# Reading a minibinder interface on a winged helix protein

The target is a winged helix-turn-helix domain-containing protein from Streptomyces noursei, possibly just one domain of it.

Target sequence: MRGARALGRAAQDEALRLVPERRSAVWRGAEVRLSDIEYRLLQVLVRNPGRVVTTDQLLDQVWDDPQGICRDRVKFAVLRVRRKLQQATGGAATDPIEAVRGLGYRYRGDGGG

Starting minibinder, 63 residues: QPPLSEDDRFDIYMRRALFDILARRYGGGLSPAEILRMVAEPDLEAPENQPIVEEAYRRAMAQ

Structure prediction before any mutation:
């Protein structure tokens, strides 16, 4: 796992890395500052690479909202994370977060496939 | 009531920007209720909405 330096040592899609002590992520060689919610959201997604995390699971695990009252929180938080990752790479990198319509979101990193 | 978080402020400004953009582009053709429904459950993933979403994001971040 590698930090701010570029390069696809393991692959061109080098895995997104979280930096807990700075509440940040390293993506394609660039460090991205995240809010507490954004960090927790990304953490849940990257811990489940290639698997859909449902909107209800995200509400429960990130917002402690198991009743799912404010579902649009997930949409906006995902948007904020996506744009921060995109801006950090100047738009060059493929978005690692996939929406699965009607279900939730998935991190498409290299964590097993 | 606790102070609004940075995330909550963004969400508020994002909804306001979406409303303003939609009202301007569809004003006269859509009722305020129709616009509010579109803002309340926005489809941020739809390809046709990306220009609106991108502009709303830029406005919300500028706040």
């Amino acid at each position: 796992m590698r930090g701010a330096r570029a390069l696809g040592r393991a692959a061109q899609d080098e895995a997104l890395r979280l930096v807990p002590e700075r509440r940040s992520a390293v993506w394609r060689g660039a460090e991205v500052r995240l809010s507490d919610i954004e960090y927790r959201l990304l953490q849940v997604l990257v811990r489940n690479p290639g698997r859909v995390v449902t909107t209800d699971q995200l509400l429960d695990q990130v917002w402690d909202d198991p009743q799912g009252i404010c579902r649009d929180r997930v949409k906006f938080a995902v948007l904020r994370v996506r744009r921060k990752l995109q801006q950090a790479t100047g738009g060059a990198a493929t978005d690692p977060i996939e929406a699965v319509r009607g279900l939730g979101y998935r991190y498409r990193g290299d964590g097993g496939g | 009531q606790p102070p609004l978080s940075e995330d909550d402020r963004f969400d508020i400004y994002m909804r306001r920007a979406l409303f303003d953009i939609l009202a301007r582009r569809y004003g006269g053709g859509l009722s305020p209720a129709e616009i509010l429904r579109m803002v309340a459950e926005p489809d941020l993933e739809a390809p046709e909405n990306q220009p609106i979403v991108e502009e709303a994001y830029r406005r919300a971040m500028a706040q």

The site centers on a target helix that displays F76 and L79 among charged residues: D72, R73, K75, R80, R82, R83 and K84. Target S35, I37 and E38 lie at one edge, and A99, R101 and Y105 at another. The binder meets this surface with helix 1, helix 3 and the loop before helix 3.

Every structure and binding effect here is computed, and none is measured. Each trial changes the binder and is compared with the working design, the best so far, which stays in place unless a variant beats it.

## Trial 1

Is D43Y likely to harm binding?

Prediction: Yes, severely. In the binder's loop, D43 forms a salt bridge with target R101. With tyrosine there, no reliable complex emerges. Losing the negative charge is a plausible cause, though the added bulk could also matter.

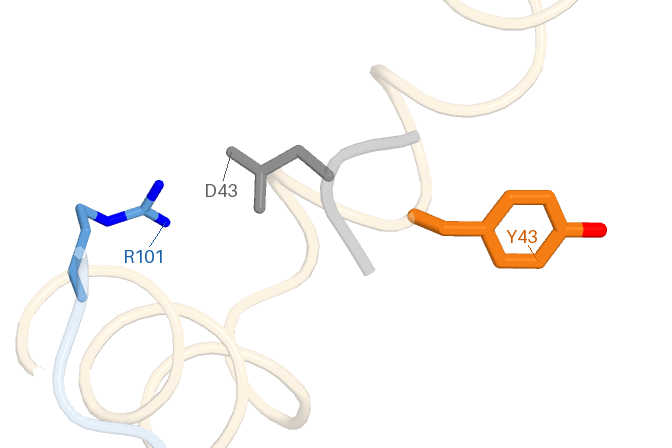
D43Y laid onto the earlier design's pose near target R101, with the old side chain gray, the new one orange and target residues blue. Dashes in these pictures mark polar contacts in a single prediction; the text counts only contacts that most of the models share.

## Trial 2

What does E45T do to binding?

Prediction: It weakens binding greatly. Binder E45, in the same loop, pairs with target R82 and rests against A99. Short, neutral threonine only grazes them, and the bridge from binder D43 to target R101 also disappears. New contacts elsewhere do not compensate, suggesting that the loop depends on this acidic anchor.

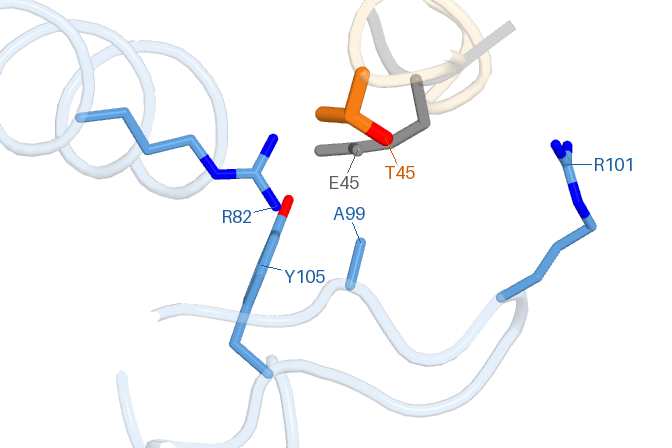
E45T with target R82, A99, R101 and Y105.

## Trial 3

Does F10W/L44I/E45D disrupt association with the target?

Prediction: Yes, association is weakened. Binder W10 in helix 1 still meets target F76 and R80, and I44 in the loop still meets K75, F76 and L79. Binder D45 keeps the bridge to target R82 and adds a hydrogen bond to Y105. These contacts do not explain the decline, and no single change can be blamed.

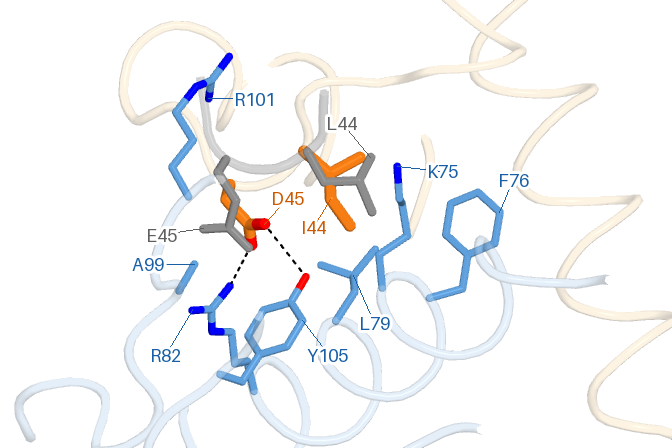
E45D and L44I with target K75, F76, L79, R82 and Y105.

## Trial 4

In brief, what is the binding consequence of M14Q/E45K/V53I?

Prediction: Steep decline. The variant finds no dependable placement. Binder M14 in helix 1 had covered target F76 and L79, and V53 in helix 3 had touched L79. Glutamine brings polarity to that oily patch, while lysine at binder position 45 would face the like charge of target R82. Either could hurt, but the effects are not separated.

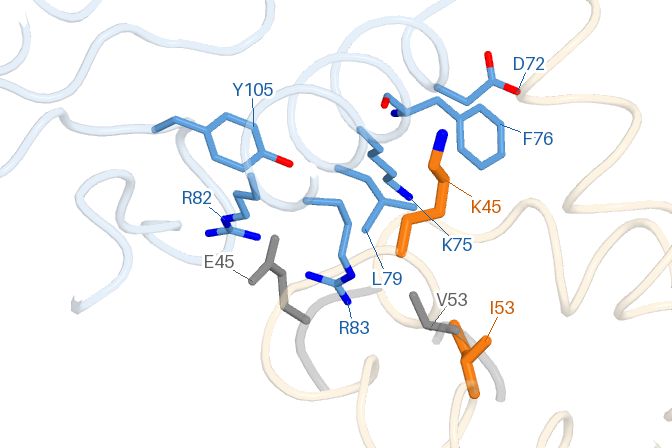
E45K and V53I laid onto the earlier design's pose near target L79, R82 and R83.

## Trial 5

Is D7V/A46E/Y57W likely to harm binding?

Prediction: Yes, badly. Valine in helix 1 gives up binder D7's hydrogen bond to target S35 and salt bridge to R80. In the loop, binder E46 gains a bridge to target R101, while W57 in helix 3 keeps L79 and R83 and reaches R80. The lost polar contacts may outweigh these gains, or tryptophan may fit poorly.

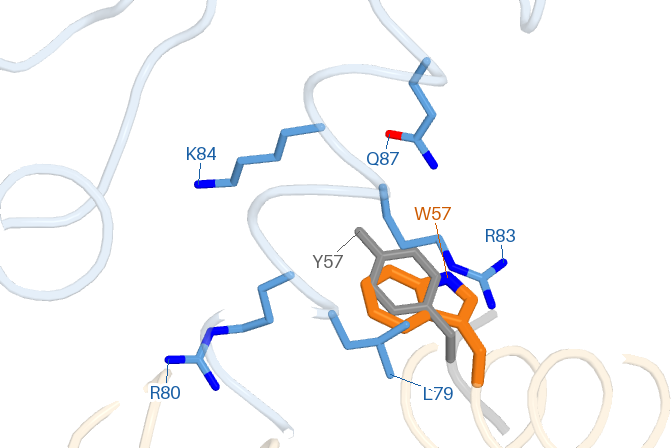
Y57W with target L79, R80 and R83.

## Trial 6

What does D7Y/R15S/E41S do to binding?

Prediction: It weakens binding sharply. No convincing complex forms. The changes remove both binder D7's salt bridge to target R80 and binder R15's to target D72, loosening helix 1 at separate points. Binder E41, in helix 2, had only brushed target K75. The individual costs are unknown.

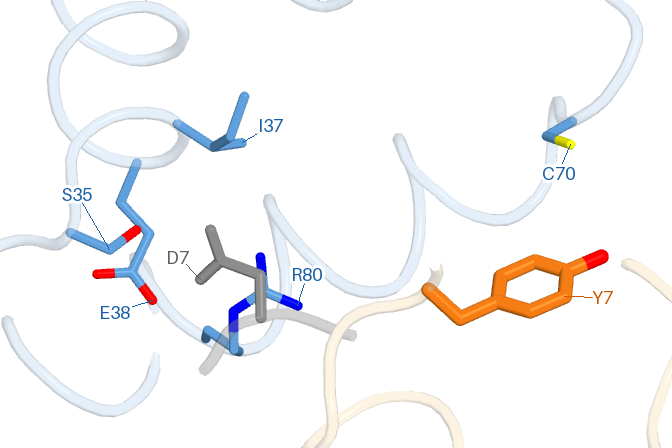
D7Y laid onto the earlier design's pose near target S35, I37, E38 and R80.

## Trial 7

Does Y13H/P42L/L44F disrupt association with the target?

Prediction: No, association is strongly promoted. Binder position 13, in helix 1, has no lasting target contact either way. In the loop, L42 keeps the backbone hydrogen bond to target K75 but drops proline's contact with F76. Binder F44 covers target K75, F76 and L79 as leucine did, now with a broad ring.

Binder V39 and A40 gain backbone hydrogen bonds to target K75, and binder L18 reaches F76. Removing proline may let the backbone settle, and phenylalanine may fill the patch better, but neither is tested alone. This variant becomes the working design.

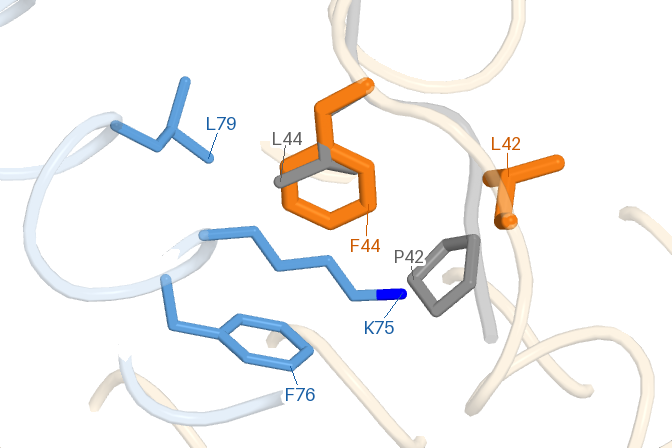
L44F and P42L with target K75, F76 and L79.

## Trial 8

What is the binding consequence of D11W?

Prediction: Improvement. Binder D11, in helix 1, touched target F76 and paired with R80. Tryptophan spreads across target C70, R73 and F76 and hydrogen-bonds to D72. Binder D7 also loses its bridge to target R80 while engaging I37. Broad coverage by the indole ring appears to be worth more than those charge pairs. D11W joins the working design.

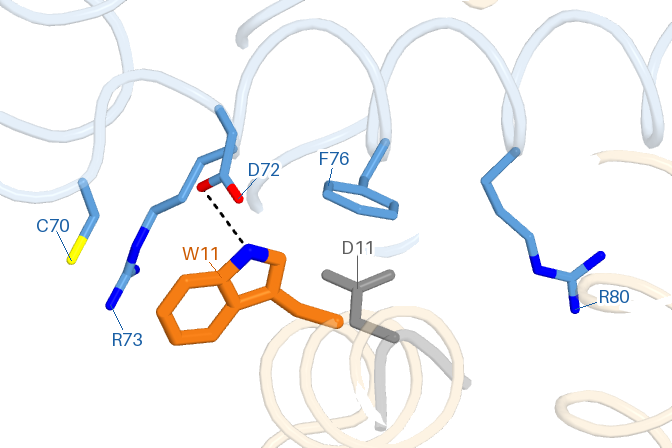
D11W with target C70, D72, R73, F76 and R80.

## Trial 9

Is Y57K likely to harm binding?

Prediction: Yes, severely. In the working design, binder Y57 lies against target L79, R80 and R83 and hydrogen-bonds to R80. Lysine yields no trustworthy complex. It removes the ring from helix 3 and would put a positive charge among arginines, and both effects probably contribute.

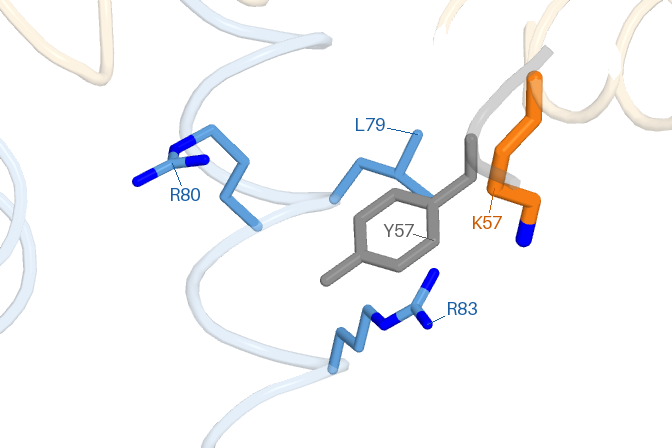
Y57K with target L79, R80 and R83.

## Trial 10

What does F10I do to binding?

Prediction: It weakens binding greatly. Binder F10 spans target F76 and R80, whereas isoleucine reaches only R80. Binder Y57 loses its hydrogen bond to that arginine, and M61 loses touch with it. The ring seems both to cover F76 and to hold R80 where helix 3 can use it, so hydrophobicity alone is apparently not enough.

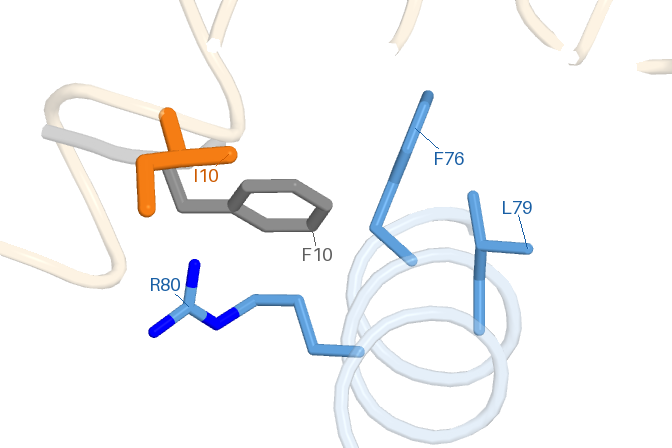
F10I with target F76, L79 and R80.

## Trial 11

Does F44L/Y57E/M61I disrupt association with the target?

Prediction: Yes, association is weakened. Binder L44 retains the same target neighbors as phenylalanine. In helix 3, E57 forms a salt bridge with target R83 but lets go of R80, which I61 scarcely reaches. Binder M14 also slips off target L79. The new charge pair seems not to repay the thinner coverage, though the blame cannot be divided.

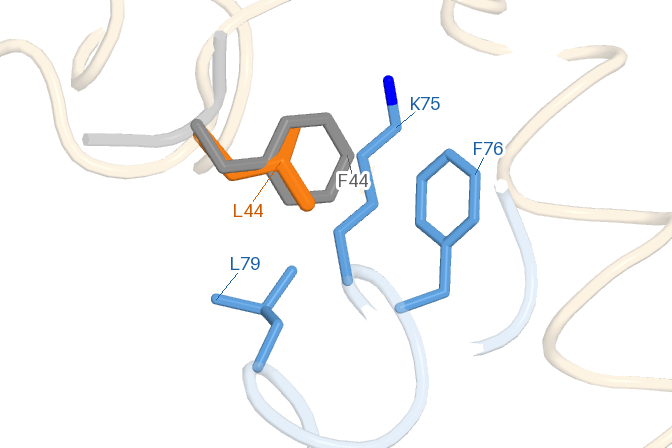
F44L with target K75, F76 and L79.

## Trial 12

In brief, what is the binding consequence of L18R?

Prediction: Steep decline. Binder L18, in helix 1, rests against target F76. Arginine keeps that contact but brings its positive charge close to target K75, and binder W11 loses its links to C70 and D72. Repulsion at the edge of the hydrophobic patch is a likely explanation.

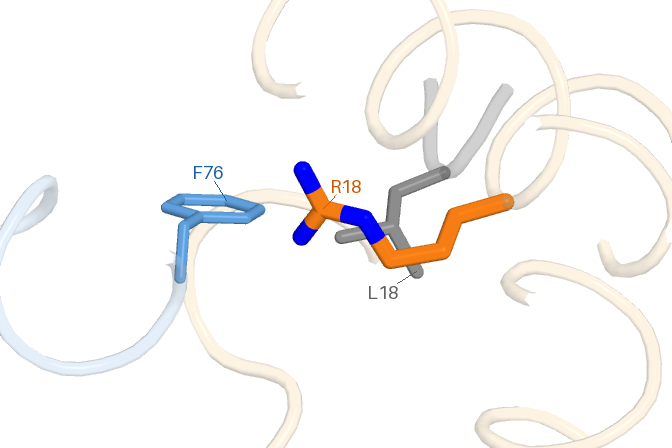
L18R with target F76.

## Trial 13

Is E6D/R15Q/E45V likely to harm binding?

Prediction: Yes, badly. The variant has no well-defined bound position. Each altered binder residue had made a salt bridge: E6 to target K84, R15 to D72 and E45 to R82. Aspartate shortens the first side chain, and the other changes remove charge. The result agrees with E45T without isolating any one bridge.

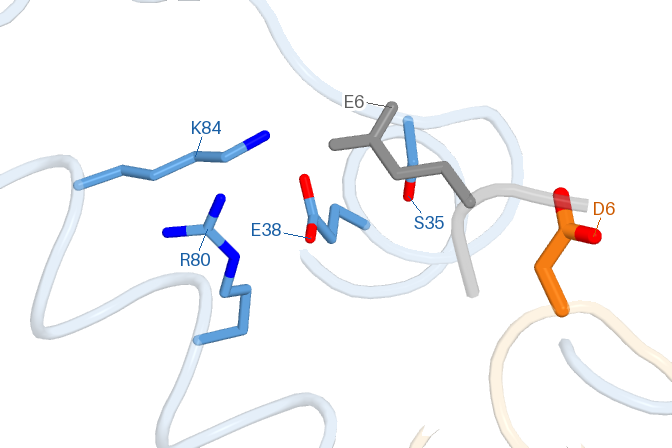
E6D laid onto the earlier design's pose near target S35, E38, R80 and K84.

## Trial 14

What does Y57Q do to binding?

Prediction: It weakens binding. Glutamine still touches target L79 and R83 but loses R80, as does binder M61. Since even a neutral replacement costs something, tyrosine's ring and hydroxyl probably matter in themselves. The larger loss with lysine is consistent with an added penalty for positive charge.

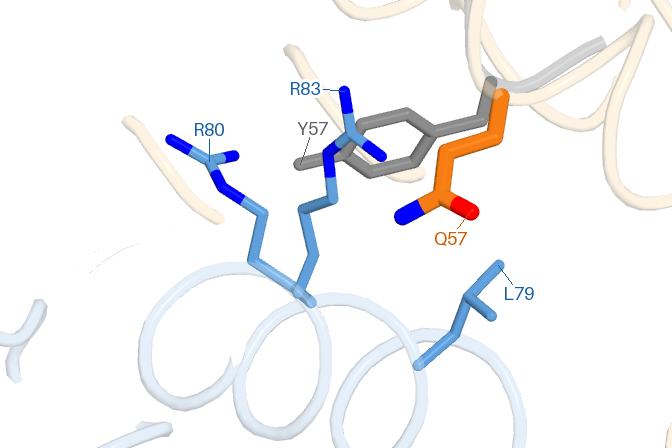
Y57Q with target L79, R80 and R83.

## Trial 15

Does D7V/L42M/Y57R disrupt association with the target?

Prediction: Yes, association is severely disrupted. No credible complex results. Valine cannot make binder D7's side-chain hydrogen bonds to target S35 and the backbone of I37. Binder position 42 meets target K75 through its backbone, which methionine could in principle preserve. Arginine at 57 is a natural suspect after Y57K, but is not tested alone.

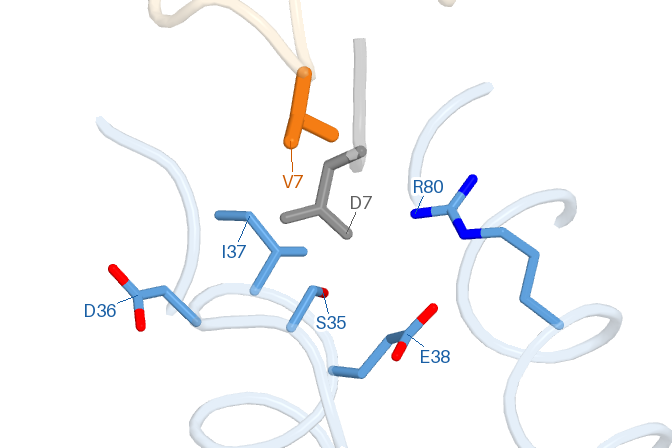
D7V with target S35, I37, E38 and R80.

## Trial 16

In brief, what is the binding consequence of E41Y/E45V/E54W?

Prediction: Steep decline. The binder's placement again becomes uncertain. Binder E41 and E54 had only skimmed target K75 and R83, while E45 held a salt bridge to R82. Losing that bridge may be enough, although stripping three acids from a binder facing a basic surface could add to the damage.

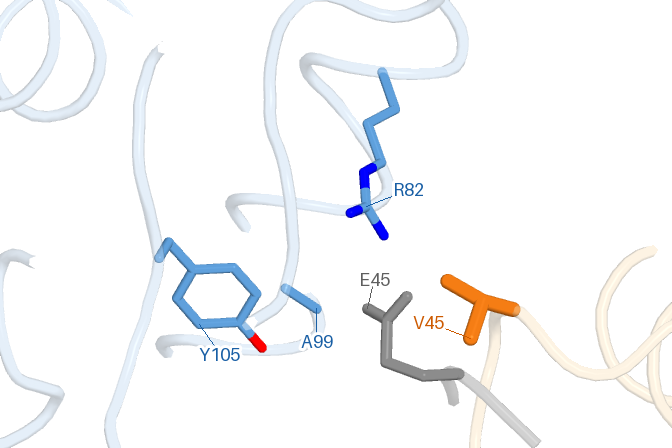
E45V with target R82, A99 and Y105.

## Trial 17

Is D7Y likely to harm binding?

Prediction: No, it is likely about neutral. Tyrosine gives up binder D7's hydrogen bonds to target S35 and I37 but removes a negative charge near E38. It lies against target I37, E38 and A77 and hydrogen-bonds to the A77 backbone, while binder W11 loses C70 and D72. Gains and losses appear to cancel. Trial 6 included D7Y too, but with other changes and on a different background. The working design keeps D7.

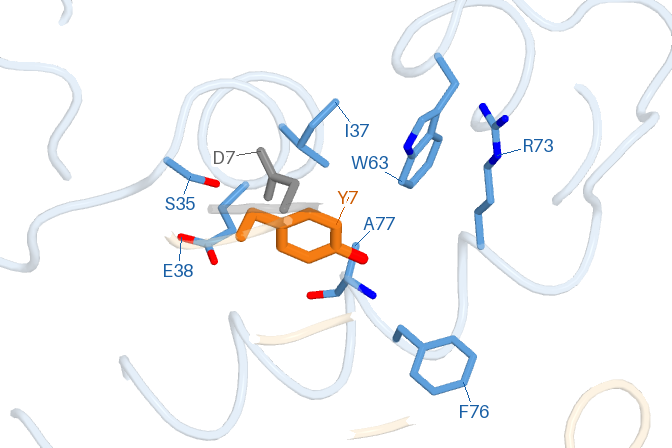
D7Y with target S35, I37, E38 and A77.

## Trial 18

What does D8P do to binding?

Prediction: It weakens binding greatly. Binder D8 hardly reaches target R73, so little direct contact is lost. Yet neighboring binder D7 loses its hydrogen bonds to target S35 and I37. Proline lacks the backbone NH that a helix uses, and probably distorts this part of helix 1.

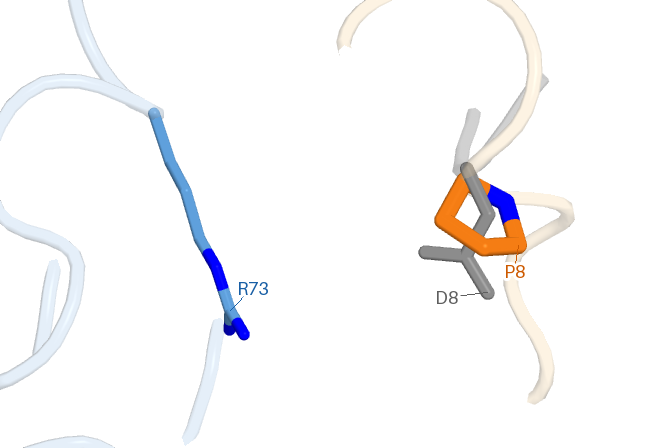
D8P with target R73.

## Trial 19

Does A40H disrupt association with the target?

Prediction: No, association is essentially unaffected. Binder position 40, in helix 2, keeps its backbone hydrogen bond to target K75. Histidine adds a contact with target D72 for no evident gain, suggesting that the backbone does the useful work here. The working design keeps A40.

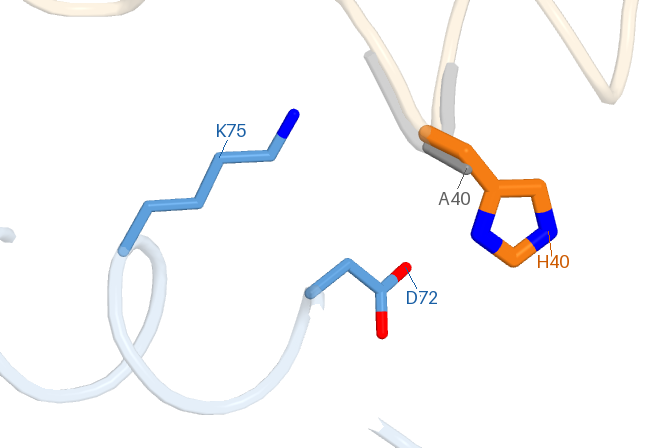
A40H with target D72 and K75.

## The resulting design

The best design carries D11W/Y13H/P42L/L44F. It is predicted to bind far better than the starting design, with a confidently modelled interface.

Final sequence: QPPLSEDDRFWIHMRRALFDILARRYGGGLSPAEILRMVAELDFEAPENQPIVEEAYRRAMAQ

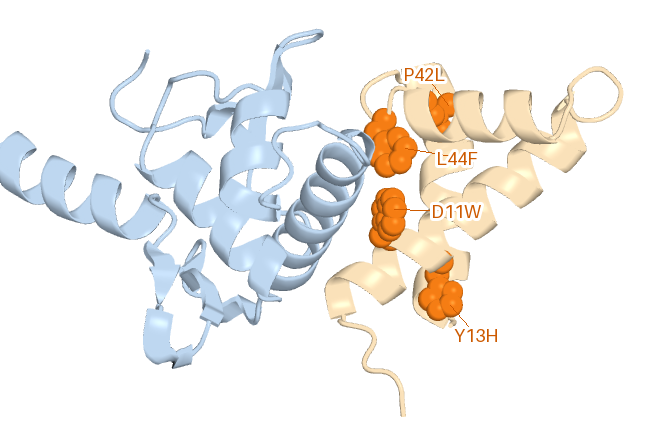
The whole final complex, with the target pale blue, the binder pale orange and the side chains that differ from the start as orange spheres.

## What this target wants from a binder

The predictions favor broad hydrophobic coverage of target F76 and L79. Single changes support rings at binder positions 10, 11 and 57: phenylalanine across target F76 and R80, tryptophan across C70, R73 and F76, and tyrosine against L79, R80 and R83. Nonpolar binder M14, L18, F44 and V53 complete the patch, though only L18 is tested alone.

Around it, the predictions favor acidic binder D43 and E45, paired with target R101 and R82. The best design also pairs binder R15 with target D72 and binder E6 with K84, and offers target K75 the backbone of binder positions 39, 40 and 42. Binder position 7 tolerates aspartate or tyrosine in the final background, and position 40 alanine or histidine.

The predictions disfavor positive charge at binder positions 18 and 57, replacing the rings at 10 and 57 with nonaromatic side chains, removing the loop's acids, and proline at position 8.